A phenylalanine sits on the surface of the target, a methyltransferase type 11 domain-containing protein from Cyanobacteriota, in a site of helices and loops that mixes nonpolar and charged side chains. The binder is a helical minibinder of 91 residues.

Target sequence: MAVLEDWQRSKLDPSDDALFYDYPRFVTHVDAGFIGQLTDLYRRYLQPQTRILDLMSSWVSHLPPEMDFAHVEGHGMNAQELAANPRLDHFFVQNLNQNPLLPFPDCTFDAALNAVSVQYLQQPEQVFAEVHRILKPQGLFIVSFSNRMFFQKAIQAWRDGSEAERVELVKRYFESVPGFEIVEVIQRPAPLGWLALLAGGDPFYAVVGRRTEA

Starting binder sequence: MTEEEKLEKNRELLKELAKAFDTLFEDFKNEKIFKRKSGEELFDFYLSQLLVAYEDFMSRYGAEVNEKEALDIFFEKAKEHLKEIEEIKSQ

This is the structural model for those sequences.
């Protein structure tokens, strides 16, 4: 089901995303507090010896360092960033805004992850449907974000939303795909003002969905 | 590169950074979010985006640009733009 109107999919910089991401960026874009919360969230939900897709990944996946997986597949827009990620067993480069179809059979992964990148999807309904398809029954899709973004590349619906509205938008992405159930919503906003900037306290939001049936 | 060429490159990059911050701010002022939020809410949101732009610039040009001067520009522009937000929202 469509969640977005066409105009809500638009970016301030409509140029090819491949050009924007061609230059490797070796930064985390979120602070240590956010990263700790994300790693703890992954520790609660992920299981050793499972198959993981790290969607829209980069040079770091924030996976629990003590946990070994059967396979970690990375996806992103920059091969140099992905090649530098020590947790990936394999990776592929794909522009999900041009081709939202994932190159995997049905029921391939136990979990899929998307950190600080859902705001850039222009076709989130199709991407979420594809993630559902490639997850095993009871597989998880864990989506996390802060309030940070490349403003010029975030979609209009995201730029226009409050932090609470962004959480609701991600919930709607899950709800647009029959057979996802939302199992947890995390909302940990940061204090407003100069104190938030000085303290380095990025807000932490996450929505955890589960594929219910084959 | 000679020392003179390095200094000229640094100056060009700092000028580009300042211009990028001003462009970001003008785009931000034209968005619906600018009209919908209070000045305090805009401060946090805008500063987060300005920091992202700064970090992106430094990831690309950090080896060629003077970091202290780039950071000075960041704080100067942050103060300038926040003051303008405050002035607009207090009208």
């Amino acid at each position: 089901m469509a969640v977005l109107e066409d105009w809500q999919r638009s970016k301030l910089d409509p140029s090819d995303d491949a050009l924007f991401y061609d230059y490797p960026r070796f930064v985390t874009h979120v602070d240590a507090g956010f990263i700790g919360q994300l790693t703890d969230l992954y520790r609660r939900y992920l299981q050793p010896q499972t198959r993981i897709l790290d969607l829209m990944s980069s040079w770091v996946s924030h996976l629990p360092p003590e946990m070994d997986f059967a396979h970690v597949e990375g996806h992103g827009m920059n091969a140099q960033e992905l090649a530098a990620n020590p947790r990936l067993d394999h990776f592929f480069v794909q522009n999900l805004n041009q081709n939202p179809l994932l190159p995997f059979p049905d029921c391939t992964f136990d979990a899929a992850l998307n950190a600080v990148s859902v705001q850039y999807l222009q076709q989130p309904e199709q991407v979420f449907a594809e993630v559902h398809r490639i997850l095993k029954p009871q597989g998880l899709f864990i989506v996390s974000f802060s309030n940070r973004m490349f403003f010029q590349k975030a979609i209009q619906a995201w730029r226009d939303g409050s932090e609470a509205e962004r959480v609701e938008l991600v919930k709607r992405y899950f709800e647009s795909v029959p057979g996802f159930e939302i199992v947890e919503v995390i909302q940990r906003p940061a204090p407003l003002g100069w104190l938030a900037l000085l303290a380095g306290g990025d807000p932490f939001y996450a929505v955890v969905g589960r594929r219910t049936e084959a | 590169m000679t020392e003179e060429e390095k200094l000229e490159k640094n100056r060009e990059l700092l000028k580009e950074l300042a211009k990028a911050f001003d462009t970001l701010f003008e785009d931000f002022k034209n968005e619906k979010i600018f009209k919908r939020k209070s000045g305090e809410e805009l401060f946090d949101f805008y500063l987060s985006q300005l920091l992202v732009a700064y970090e992106d610039f430094m990831s690309r040009y950090g080896a060629e640009v003077n970091e202290k001067e780039a950071l000075d520009i960041f704080f100067e522009k942050a103060k300038e733009h926040l003051k303008e937000i405050e002035e607009i929202k207090s009208q």

All structures and binding outcomes described here come from computational prediction, and none has been measured.

That phenylalanine is target F151, and at the start binder residues L24, E31 and F45 lie against it. The binder's second helix meets target D160, while its third runs from target W194 past R148 to R25 and Y23. Each mutant is compared with the working design, meaning the best design so far, and every mutation is in the binder.

F45V shrinks a third-helix residue whose ring rests on target M149 and F151. Computed binding goes down, and the mutant cannot be placed on the target with confidence. Valine is also hydrophobic, but it is probably too short to cover the same surface, and its branching near the backbone suits a helix less well. F45 stays.

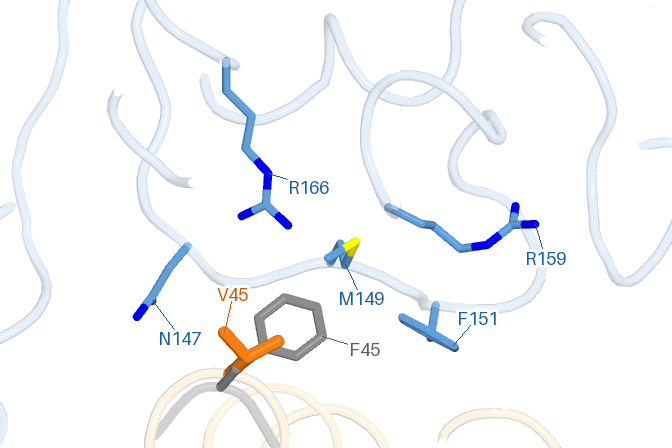
F45V near target M149 and F151, with the old side chain in gray, the new one in orange and target residues in blue. Throughout, dashed lines are the polar contacts of just the one model drawn; the description keeps to bonds found in a majority of the models.

K6L replaces a first-helix lysine that has no consistent contact with the target. Predicted binding is essentially unchanged. The leucine finds no lasting partner either, which likely explains why swapping a charge for a nonpolar group matters so little here. The mutation is not kept.

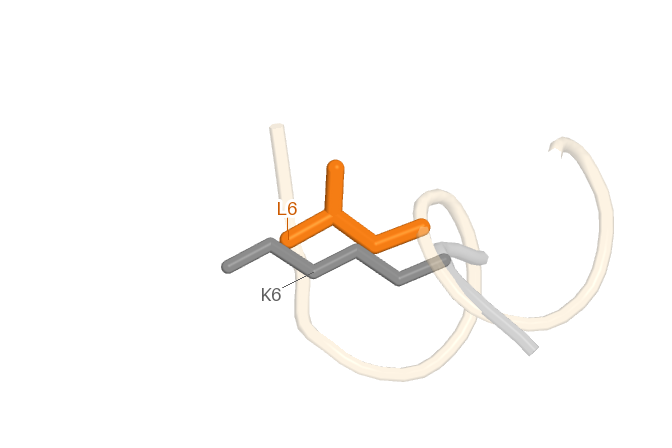
K6L on the binder, with no target residue near enough to be drawn.

In the second helix, I33F puts an aromatic ring in place of an isoleucine that leans on target D160. The result is a large predicted gain. F33 lies against target F151 and R159, and its backbone hydrogen bonds to D160. A flat ring can pair with both another ring and the planar end of an arginine, which plausibly accounts for the gain.

Other contacts shift too. Binder Q49 now touches F151 and gives up a hydrogen bond to the target N147 backbone, binder K32 leaves D160, and binder R36 loses its salt bridge to target E165. This mutant becomes the working design.

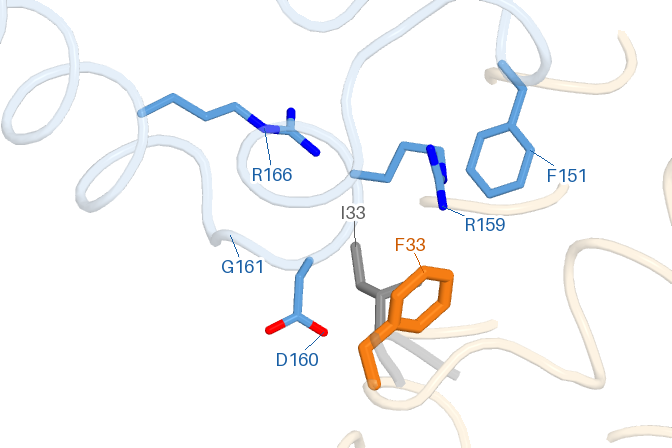
I33F with target F151, R159 and D160.

Q49L exchanges that glutamine, now resting on target F151, for a nonpolar residue of similar size. Predicted binding is sharply reduced, and no reliable bound arrangement emerges. Leucine might seem a natural neighbor for a phenyl ring, but this position also lies near polar backbone groups of the target, which an amide may accommodate better.

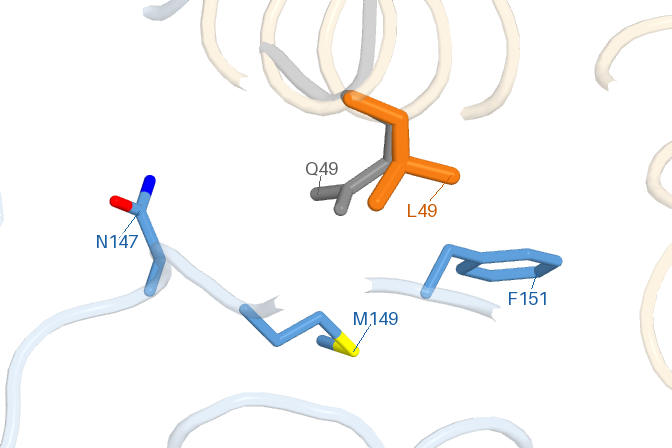
Q49L laid onto the working design's pose, beside target N147, M149 and F151.

L24N makes the opposite kind of exchange, turning a first-helix leucine that touches target F151 into a small amide. It is computed to be strongly unfavorable. N24 hydrogen bonds to target Q152 instead of covering F151, and binder D27 loses contact with target L12. Binder F45 and Q49 pick up contacts, including the bond from Q49 to the N147 backbone. These apparently cannot repay the lost nonpolar packing, perhaps because polar groups must give up bonds to water to pair with each other.

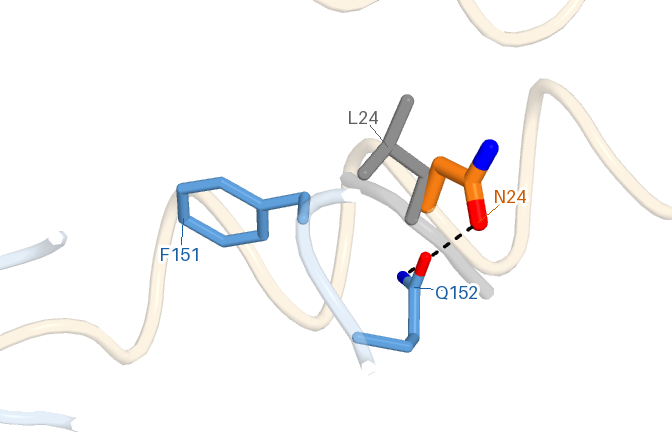
L24N next to target F151 and Q152.

F33W enlarges the ring that sits against target F151 and R159. Computed binding goes down steeply. W33 keeps both contacts, also presses on D160, and hydrogen bonds to D160 and the R159 backbone. However, binder R36 loses its salt bridge to D160, and binder E31 ends up close to that same negative charge. The bulkier ring may therefore cost more in disturbed charge pairing than it earns locally.

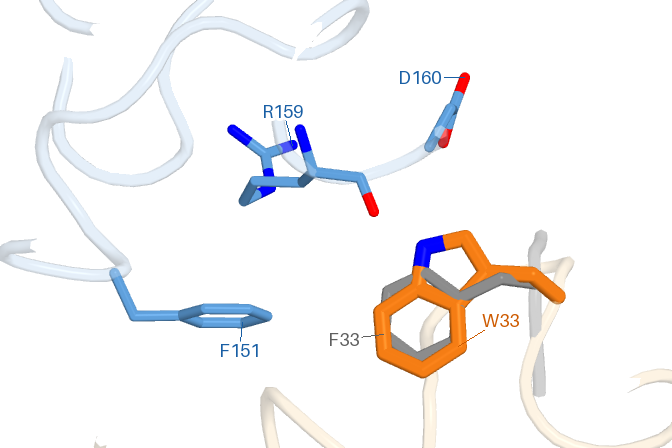
F33W with target F151, R159 and D160.

F28W applies the same enlargement to a first-helix phenylalanine that contacts target F151 in the working design. This brings a large predicted loss, with no trustworthy placement of the binder. One possible reason is that the space beside F151 accepts a single ring but not tryptophan's fused pair.

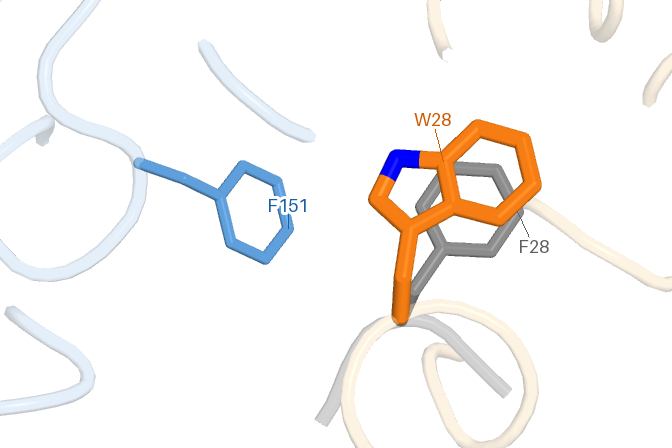
F28W beside target F151.

Q49W offers target F151 a large aromatic neighbor in place of the glutamine that touches it. The mutation is expected to reduce affinity greatly, and the binder's position becomes uncertain. Crowding could contribute, but the much smaller leucine also fares badly, so loss of the slender, polar glutamine side chain is the simpler shared explanation.

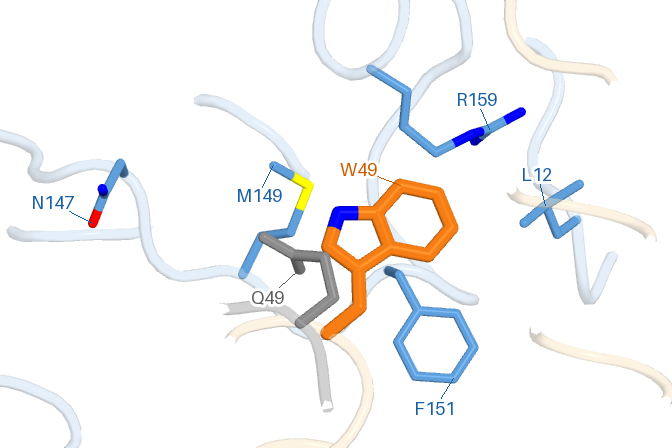
Q49W among target N147, M149, F151 and R159.

F33L trades the ring lying on target F151 and R159 for a branched aliphatic group. Predicted binding is much reduced. Yet L33 reaches both residues and keeps the backbone hydrogen bond to D160, while binder R36, Q49 and L82 gain contacts elsewhere. The contacts alone do not explain the loss. Since isoleucine, leucine and tryptophan all fall well short of phenylalanine, the position seems to need both flatness and a particular size.

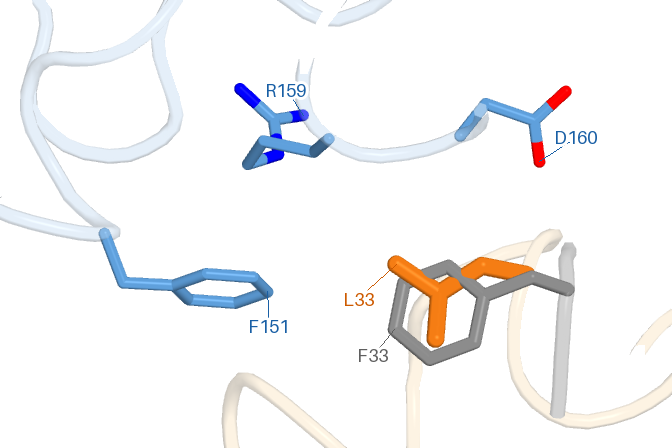
F33L with target F151, R159 and D160.

With F28M, a flexible nonpolar chain replaces another ring that contacts target F151. The change is computed to be highly unfavorable. M28 only grazes F151, and a new contact between binder L82 and target W194 does not compensate. Methionine probably cannot reproduce the broad, rigid face of the ring. The working design still carries I33F alone.

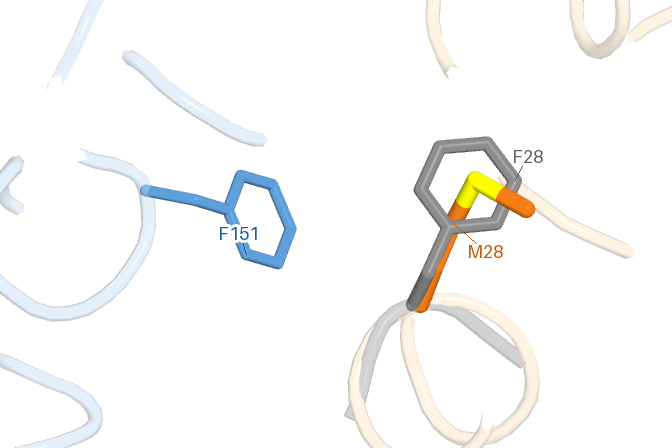
F28M beside target F151.

S48Q lengthens a third-helix serine that only brushes target L197. Predicted binding is improved. Q48 forms a hydrogen bond to target N147, likely because its longer side chain brings an amide to a partner that serine cannot reach. Unlike L24N, this mutation gives up very little packing for its new bond. S48Q joins I33F in the working design.

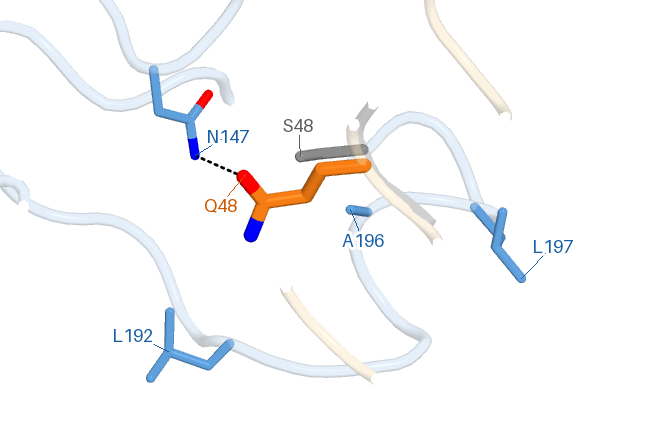
S48Q with target N147, L192 and L197.

E31Y alters a binder loop glutamate that both lies against target F151 and forms a salt bridge with target R159. Computed binding goes down by a wide margin, and the complex has no dependable modelled arrangement. Tyrosine could in principle pack against either residue, but it carries no negative charge, so the missing salt bridge is a likely cause, possibly along with the added bulk.

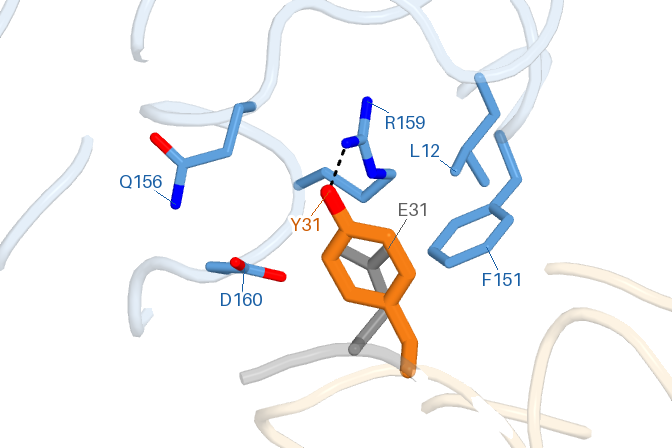
E31Y near target F151, R159 and D160.

Toward the end of the third helix, R60F replaces an arginine that rests on target Y23. Predicted binding is reduced. F60 touches both Y23 and target R25, while binder D27 loses its contact with target L12. The local contacts give no clear reason, although a charged residue may suit this edge of the interface better than a nonpolar ring.

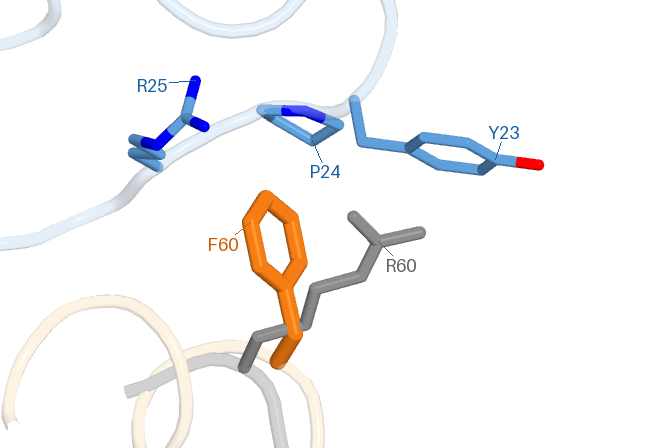
R60F with target Y23, P24 and R25.

F28P puts proline into the first helix, at the ring that meets target F151. A large predicted loss follows, and the binder has no well-defined position on the target. Besides removing the ring, proline lacks the backbone NH used in helical hydrogen bonding, so it may also distort the helix.

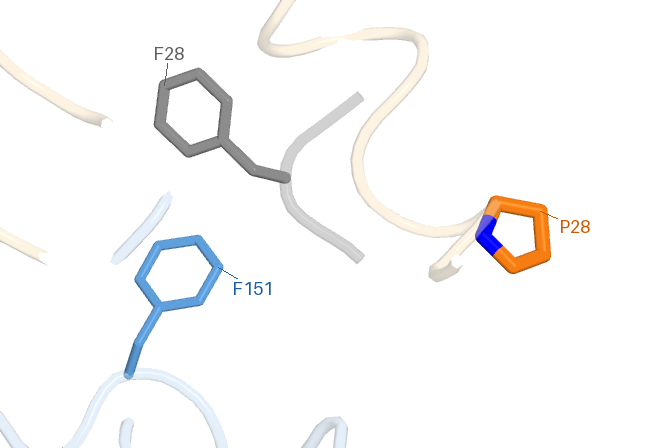
F28P laid onto the working design's pose, beside target F151.

F28A cuts the same F151-facing ring back to a methyl group. This is expected to reduce affinity severely. A28 scarcely reaches F151, and target M149 loses contact with binder F45 while gaining it with Q49. Alanine is comfortable in helices, so the missing ring is the probable cause. Together with the tryptophan, methionine and proline mutants, this suggests that position 28 depends on the shape of phenylalanine itself.

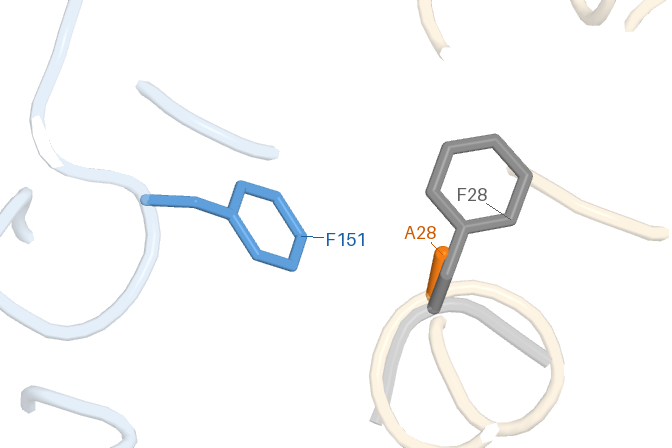
F28A beside target F151.

V52Y places a large polar ring where a third-helix valine sits against target R148. The mutation is computed to be unfavorable. Y52 keeps the R148 contact and hydrogen bonds to target N147, but binder Q48 loses its own bond to N147 and settles against target L197. Binder S59 also gains a contact with target V27. The tyrosine appears to displace Q48 from its partner, so its hydrogen bond merely replaces an existing one. V52 stays.

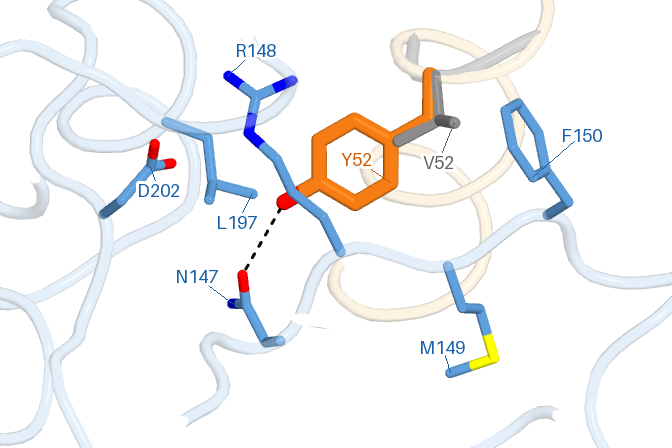
V52Y among target N147, R148, F150 and L197.

The best design overall is I33F+S48Q, with predicted binding greatly improved over the start and a confidently modelled interface.

Final binder sequence: MTEEEKLEKNRELLKELAKAFDTLFEDFKNEKFFKRKSGEELFDFYLQQLLVAYEDFMSRYGAEVNEKEALDIFFEKAKEHLKEIEEIKSQ

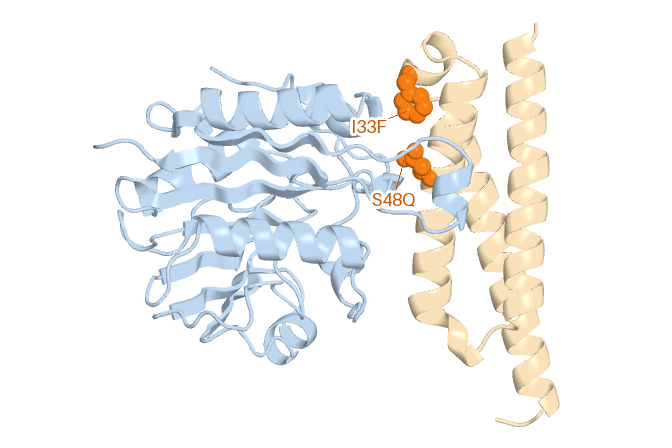
The whole final complex, with the target in pale blue, the binder in pale orange and the side chains changed by I33F+S48Q as orange spheres.

The predictions favor, above all, a binder that fits closely around target F151. That means phenylalanine at binder positions 28, 33 and 45, a nonpolar leucine at 24, and glutamine at 49. Binder E31 adds a negative charge for target R159, against which F33 also lies. Along the third helix, they favor a glutamine at 48 that can reach target N147, a compact valine at 52, and arginine over phenylalanine at 60. Salt bridges from binder R36, E55 and D56 to target D160, R148 and R25, respectively, also appear in the modelled interface, though no mutant tests them directly.

The changes to avoid, by these predictions, are resizing the rings around F151, making position 24 polar, and replacing E31 or Q49 with a hydrophobic or aromatic residue. A new hydrogen bond appears to help only when it leaves the existing packing and polar partnerships intact.